# A minibinder interface on an OGFr conserved domain protein

The binder covers a surface made of a short exposed strand, a neighbouring aromatic loop and a largely helical patch of hydrophobic and charged side chains. The target is an opioid growth factor receptor (OGFr) conserved domain-containing protein from Aspergillaceae, possibly a single domain of it.

Target sequence: MNKEDVSFEIFPPDFVLEPYHVFRKNALANRNRTESQEVDHDMDILYQFWSHFLVRNFNAQMYNEFRSLALDDDFSTRNASTGLHRLIQFYGASLSRNSVMPDQVVRDLVDLIRDEATTRAEHVAFYLLRSAWRSGSLDPRNREKIDSVLDAHMTAELEK

Starting minibinder, 87 residues: LRKNLGRLHIFRGPYIDEILSPDEEDEDEDEEIIELKIQIEETLAQFEDVGEDDEEKAEKLKKKLLTLLAKFFKAKKEQEERRRRRR

The two are predicted to dock like this:
Amino acid sequence: MNKEDVSFEIFPPDFVLEPYHVFRKNALANRNRTESQEVDHDMDILYQFWSHFLVRNFNAQMYNEFRSLALDDDFSTRNASTGLHRLIQFYGASLSRNSVMPDQVVRDLVDLIRDEATTRAEHVAFYLLRSAWRSGSLDPRNREKIDSVLDAHMTAELEK
Amino acid sequence: LRKNLGRLHIFRGPYIDEILSPDEEDEDEDEEIIELKIQIEETLAQFEDVGEDDEEKAEKLKKKLLTLLAKFFKAKKEQEERRRRRR
Repeated sequence: MNKEDVSFEIFPPDFVLEPYHVFRKNALANRNRTESQEVDHDMDILYQFWSHFLVRNFNAQMYNEFRSLALDDDFSTRNASTGLHRLIQFYGASLSRNSVMPDQVVRDLVDLIRDEATTRAEHVAFYLLRSAWRSGSLDPRNREKIDSVLDAHMTAELEK
Repeated sequence: LRKNLGRLHIFRGPYIDEILSPDEEDEDEDEEIIELKIQIEETLAQFEDVGEDDEEKAEKLKKKLLTLLAKFFKAKKEQEERRRRRR
């Protein structure tokens, strides 16, 4: 009797497993055809995956694509800013870990906070960083890296 | 040498946020579910080690991932049944 056979009866009916690049290619093709402000379920799945996978499995090319699409969706009011929310969740998860964040991720987080201050009504990334900064939960190595890219005004705002 | 994502798999369905966040644990969650989430993430990461032309290794990892996901869904269903009975 082969114990390695997988019963599909135990999987939820909407469960699908497929190659990442196949799913990604199809999701991006659909995104390019969509001008609607309606929910883009495939992009939401891709943003969800990126926001978790990249925390422990950083890949610069994948991260750059995630960030670029998330910011573009938000700027063009596409997909109700779901990508930006997932990007911020990624930054939050990265800040909470005891592992060194890539320099690129640190710089991009601070850039987003600067952009929030001048162009956005909600300062979600700022309050996410401020919470970690004030609570003492931030890994000292990441605190030092972040401090090195902050200006004095931003540092003062974090410590208020 | 670049990391190769050519054989990486993605899945969709219920519980994706929970499955992909093994560090965000419910203190009351079964140890079996916690361990399964860790193994699922580790199996996903192992696709980076598969050459683009190595279909045998890719298929082996895909089967392992499906087995772990099946165990996760079964364990999750049993956990929810136990929690309902306590109420």

The binder's strand pairs with the target backbone at V16, E18 and Y20. Binder helices 1 and 2 face target residues from Q48 to N57, while helix 3 crosses target I10, F11 and F15. All structures and binding effects here are computed, not measured, and may be mistaken.

Every mutation is in the binder. Each variant is compared with the template, the best design up to that point, and its mutations are kept only if it replaces that template.

## The strand and the loop before it

Variant 1 combines K3M, at a loop residue grazing target N59, with I10Y. Binder I10 bonds to the backbone of target E18 and rests against target Y20, F23 and F49. The pair is predicted to weaken binding greatly, and no reliable bound arrangement emerges. Tyrosine may be too large for this aromatic pocket, though K3M could contribute.

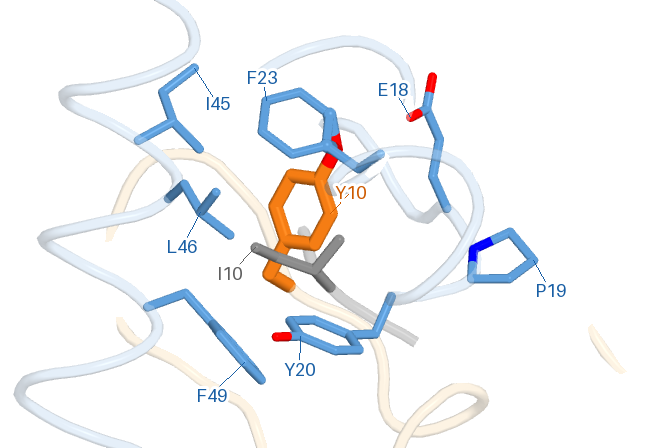
I10Y among target Y20, F23 and F49, with the old side chain gray, the new one orange and target residues blue. Only one of the repeated predictions is pictured each time, with dashes for its possible hydrogen bonds; the discussion ignores those that don't recur across predictions.

Variant 2 carries L8A and E41Q. Binder L8 touches target Y20, F49 and F53, while E41 in helix 2 forms a salt bridge with target R56 and a hydrogen bond with N57. Predicted binding is essentially unchanged. Alanine retains only target Y20, including their backbone bond, and glutamine stays against R56 without the polar bonds. New contacts from binder A45 to target F53 and N57 may compensate.

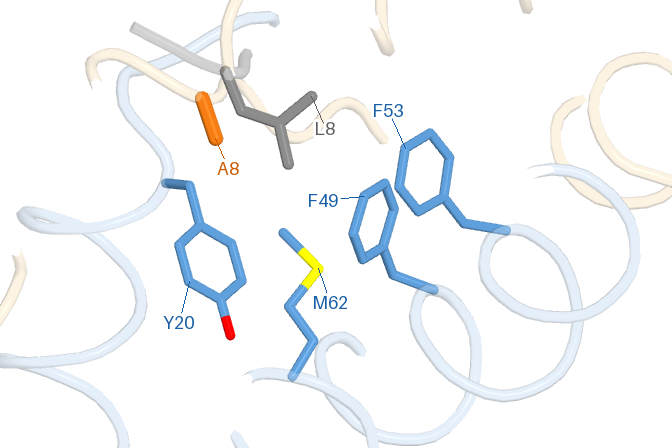
L8A beside target Y20, F49, F53 and M62.

## Helix 3 and the target's aromatic loop

Variant 3 introduces F73Y and K74Q where helix 3 meets target F11, P12 and F15 through the phenylalanine, and target I10 through the lysine. The changes are predicted to strengthen binding, and this variant becomes the template. Both new residues keep the same partners, so contacts do not explain the gain. Tyrosine preserves the ring, and uncharged glutamine may be a better neighbour for a hydrophobic residue.

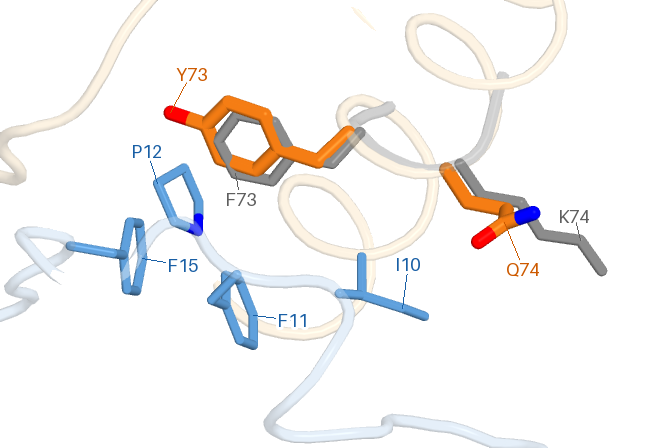
F73Y and K74Q against target I10, F11, P12 and F15.

In variant 4, N4T alters a loop residue without a lasting target contact, and A70I replaces an alanine touching target V6 and F11. A large weakening of binding is predicted. Isoleucine meets target I10 and F11, while distant contacts disappear, including the salt bridge from binder D23 to target R56. Extra bulk may prevent helix 3 from sitting close.

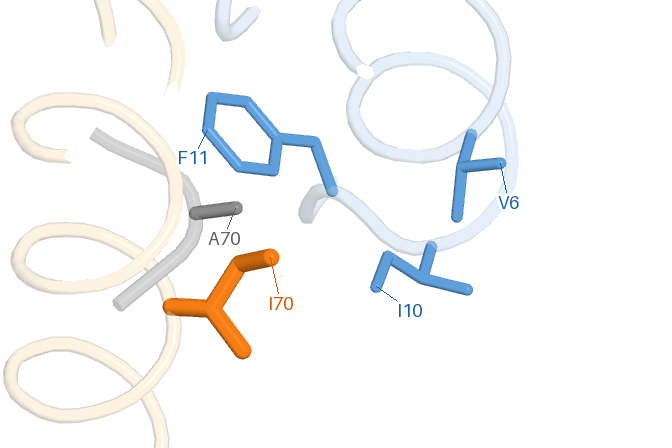
A70I near target V6, I10 and F11.

Variant 5 pairs L44M, at a helix 2 residue brushing target F53, with L66M, at one nestled against target F11, F15 and L17. Together they are predicted to weaken binding. Binder M44 reaches target F49 and M66 keeps its partners, but helix 1 loses packing against target Q48. Flexible methionines may hold the helices less firmly than leucines.

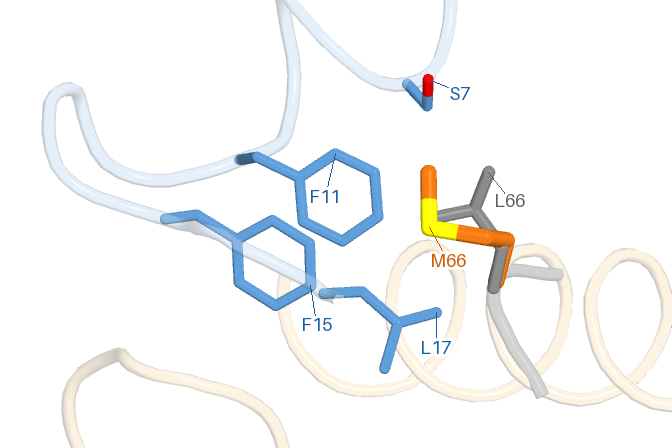
L66M with target S7, F11, F15 and L17.

Variant 6 contains L1I, at a terminus with no stable target partner, and A70L, at the alanine beside target V6 and F11. These are predicted to weaken binding sharply. Leucine contacts target I10 and F11, and binder bonds to target H21, H52 and R56 are lost. As with isoleucine, crowding at position 70 could unsettle the wider interface.

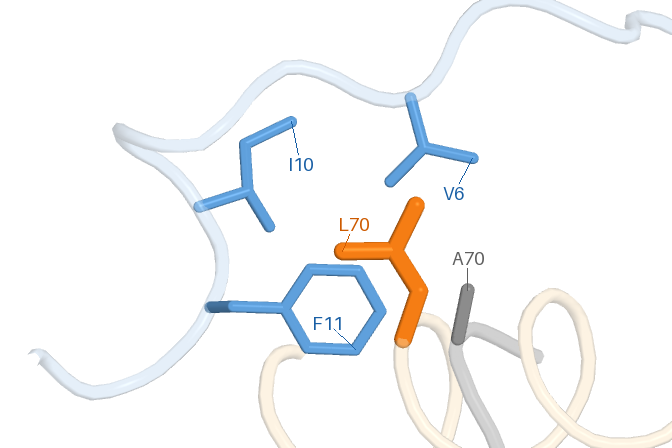
A70L alongside target V6, I10 and F11.

In variant 7, I16K changes a helix 1 residue lying against target Q48, and L69T changes a helix 3 residue covering target F15. The pair is predicted to weaken binding substantially. The binder shifts: lysine only skims target H52, threonine touches F11 and F15, and binder R12 exchanges target D42 for D14, D44 and Q48. Either the added charge or the smaller, polar threonine could disturb the fit.

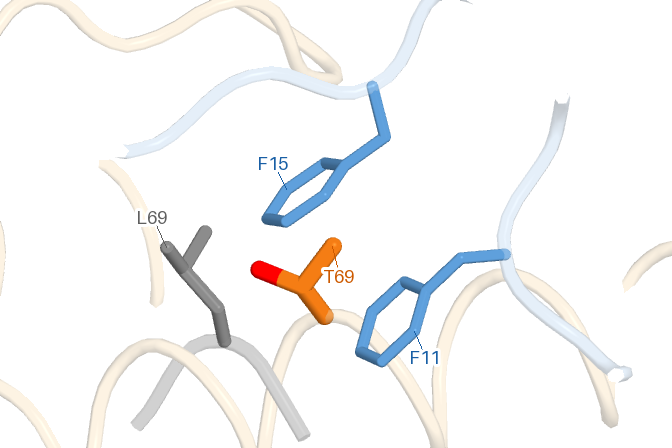
L69T next to target F11 and F15.

Variant 8 joins R2M, at an arginine glancing off target Q61, to A70L, again at the alanine facing target V6 and F11. Binding is predicted to weaken greatly. Neither new residue holds a target contact, and binder R12 loses its salt bridge to target D42, although binder E48 gains one to R56. The repeated losses suggest that position 70 needs a small residue, though it is never mutated alone.

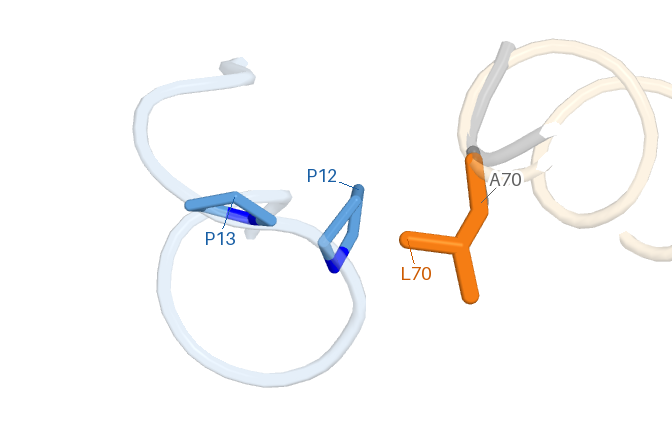
A70L near target P12 and P13, with the old binder superimposed on the new pose.

## The N-terminal loop and helix 1

Variant 9 combines L1I, at the unengaged terminus, with G6H, at a loop glycine just reaching target H21. The prediction is for much weaker binding. Neither replacement engages the target, and binder L20 and L65 lose target F49 and L17, respectively. Glycine may permit a backbone shape that histidine resists, but L1I cannot be excluded.

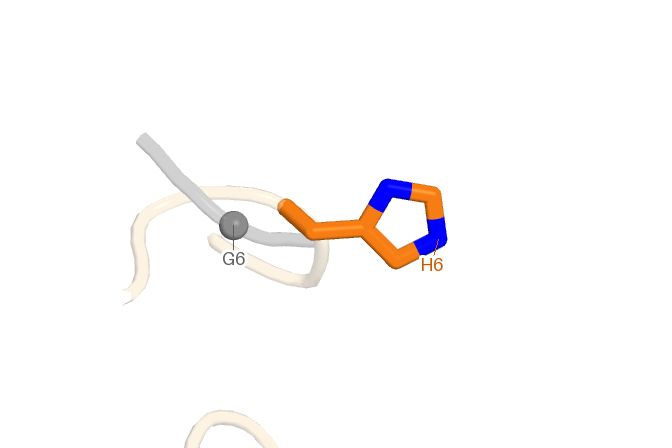
G6H, with no target residue close enough to be drawn.

Variant 10 carries D17Q and Y73W. Binder D17 hydrogen-bonds to target Q48 and H52 and pairs with R86, while Y73 covers target F11, P12 and F15. The combination is predicted to weaken binding severely. Glutamine merely touches target H52, whereas tryptophan retains the tyrosine's partners. Losing the acid's polar network is a plausible cause, although the larger ring may also fit poorly.

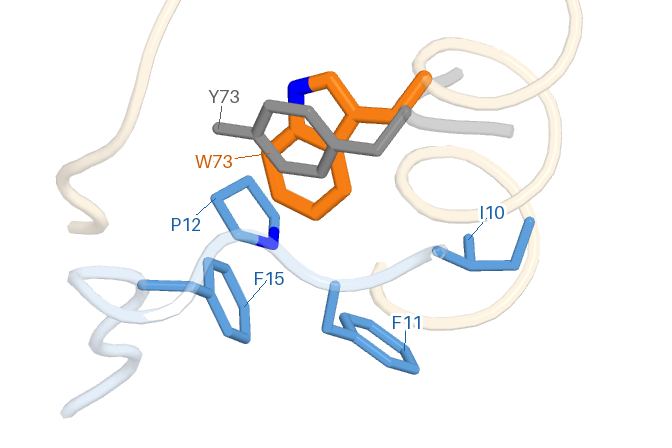
Y73W beside target I10, F11, P12 and F15.

In variant 11, I10V shortens the strand residue facing target Y20, F23 and F49, and L20D replaces a helix 1 leucine against target F49 and H52. Predicted binding weakens by a wide margin. Valine keeps its partners, but aspartate has no persistent target contact. A charge probably suits this aromatic surface badly, and valine may also underfill its pocket.

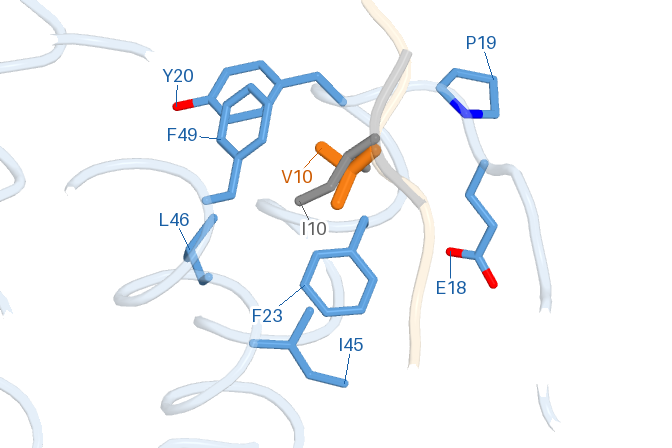
I10V among target E18, Y20, F23 and F49.

Variant 12 makes L20N at the leucine against target F49 and H52, and E41D at the glutamate touching target R56 and N57. These are predicted to weaken binding. Asparagine contacts target H52, with a backbone hydrogen bond, but leaves F49; aspartate forms a salt bridge with R56 but releases N57. Both polar replacements at position 20 abandon target F49, suggesting that hydrophobic coverage matters there.

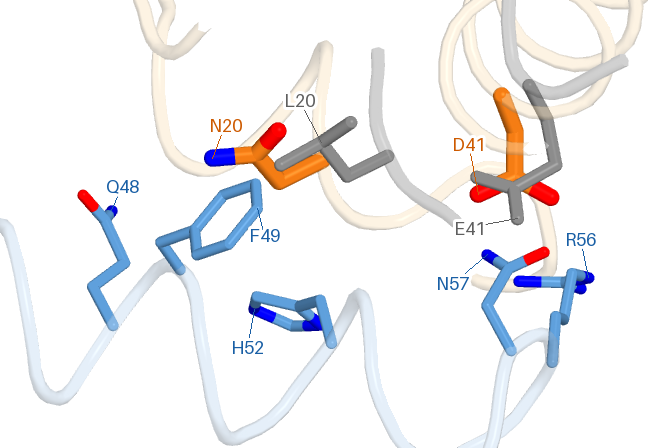
L20N and E41D around target F49, H52, R56 and N57.

Variant 13 introduces I16Q at the isoleucine against target Q48, and T67I at a helix 3 threonine grazing target V6. The pair is predicted to strengthen binding and joins F73Y and K74Q in the template. Glutamine now meets target I45, isoleucine has no lasting target partner, and binder D17 loses its hydrogen bond to target Q48. Neutral glutamine may suit this partly polar edge, or isoleucine may stabilize helix 3; their effects cannot be separated.

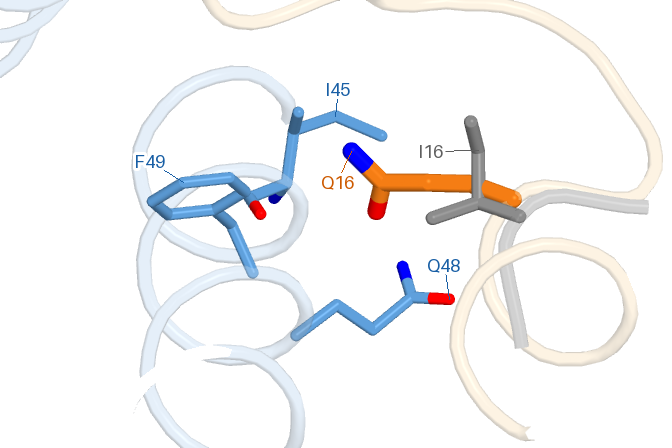
I16Q near target I45, Q48 and F49.

## The strand and its flanks

Variant 14 pairs H9W, at a strand residue lying over target L17, E18 and P19, with E48M, at a helix 2 residue lacking a regular target partner. No appreciable change in binding is predicted. Tryptophan keeps the same neighbours and methionine reaches target F53 and N59, while binder R12 loses its bond to the backbone of target D14. Gains and losses may cancel.

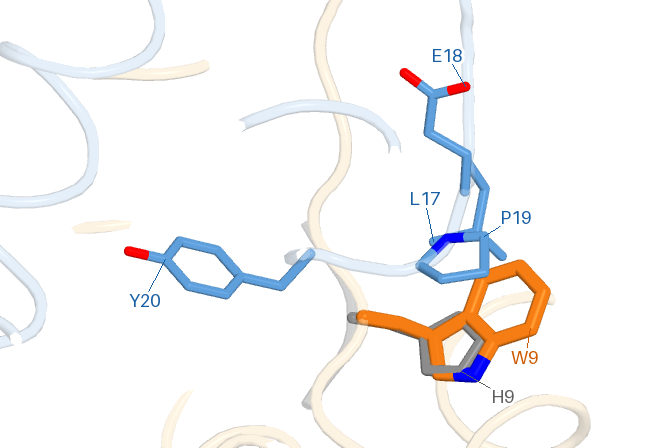
H9W over target L17, E18, P19 and Y20.

Variant 15 combines I10Y, in the pocket of target Y20, F23 and F49, with Q16F, beside target I45. It is predicted to weaken binding drastically. Tyrosine keeps the backbone pairing and adds target I45, while phenylalanine moves to target Q48 and F49. With variant 1, this suggests that a ring overfills the pocket, although phenylalanine may add to the crowding.

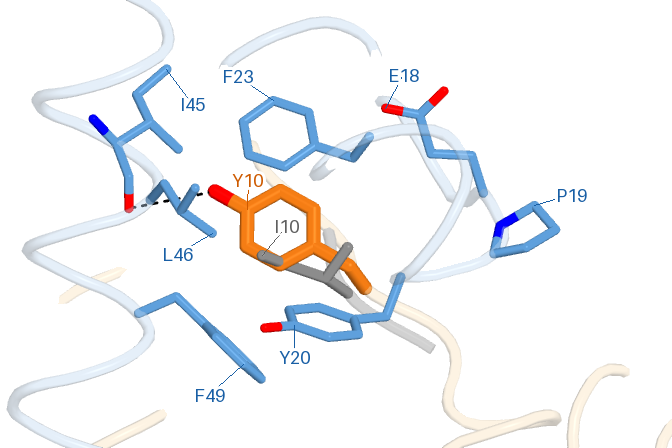
I10Y amid target Y20, F23, I45 and F49.

Variant 16 contains H9W, again over target L17, E18 and P19, and S21N, at a loop serine brushing target H52. Binding is predicted to stay about level. Tryptophan preserves its contacts, asparagine settles against target H52, and binder R12 again releases target D14. Position 9 appears to have room for a larger ring without clearly profiting from it.

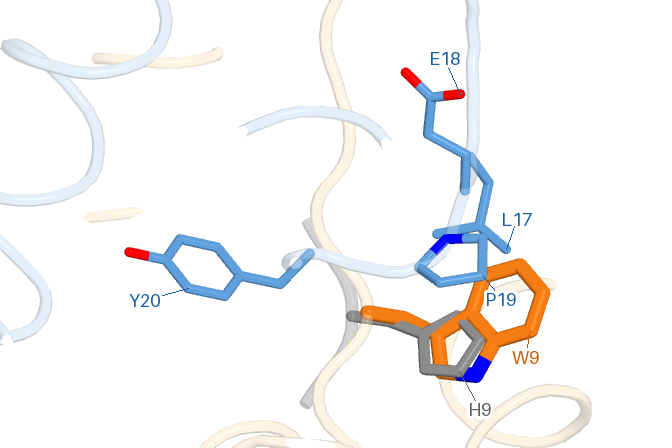
H9W beside target L17, E18, P19 and Y20.

In variant 17, L44M changes the leucine skimming target F53, and K62L changes a helix 3 lysine touching target L17. Weaker binding is predicted. Methionine reaches target F49 and leucine keeps L17, but binder L65 and L66 lose target L17 and F15, respectively. L44M is shared with variant 5 and may therefore be unfavorable, though neither variant isolates it.

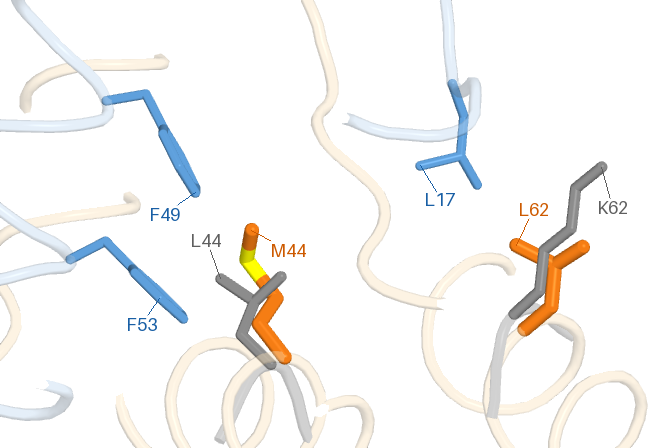
L44M and K62L with target L17, F49 and F53.

Variant 18 carries L1D, at a leucine whose backbone now bonds to target Q61, and G13R, at a glycine grazing target D14 just beyond the binder's strand. The mutations are predicted to weaken binding. Aspartate disengages, while arginine touches target P12 and forms a salt bridge with D14. Binder L8, F11 and R12 each lose a contact, so replacing glycine may distort the strand's placement enough to outweigh the new charge pair.

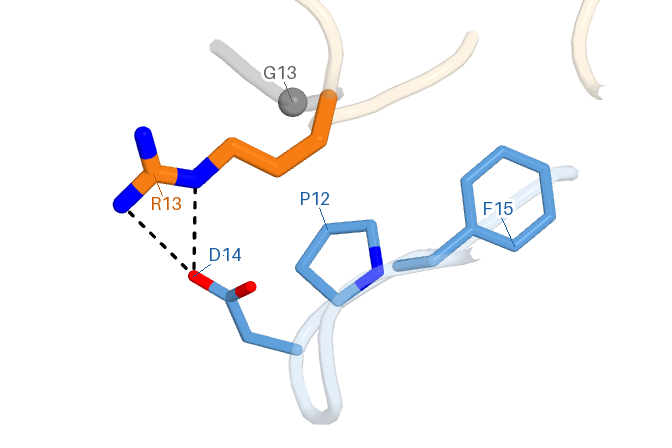
G13R next to target P12, D14 and F15.

## The complete interface

The best design overall is variant 13, which carries I16Q, T67I, F73Y and K74Q. Its interface is modelled with confidence, and it is predicted to bind more strongly than the starting design.

Final sequence: LRKNLGRLHIFRGPYQDEILSPDEEDEDEDEEIIELKIQIEETLAQFEDVGEDDEEKAEKLKKKLLILLAKFYQAKKEQEERRRRRR

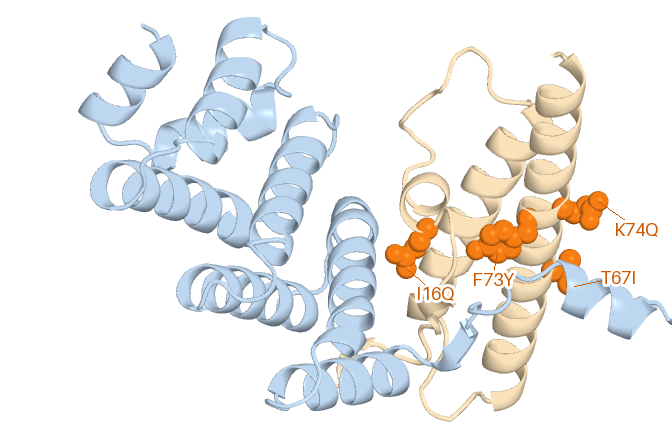
The whole final complex, with the target pale blue, the binder pale orange and side chains differing from the start as orange spheres.

Because mutations come in pairs, preferences at single positions remain inferences. The predictions favor a binder strand paired with target V16, E18 and Y20, with isoleucine at position 10 filling the aromatic pocket. Binder F11 covers target F15 and L17, and R12 pairs with target D42, though neither is varied. In helix 1, the favored residues are glutamine at 16, an acid at 17 facing target H52 and R86, and leucine at 20 over target F49. Helix 3 fares best with leucines at 66 and 69, isoleucine at 67, alanine at 70, and tyrosine and glutamine at 73 and 74 against the target's aromatic loop.

Binder positions 8, 9, 21 and 48 appear more tolerant, as does glutamine at 41. The predictions argue against tyrosine at 10, bulk at 70, polar residues at 20, methionine at 44 and replacing the glycines at 6 and 13. They favor preserving the close fit of the strand and helices over adding individual contacts.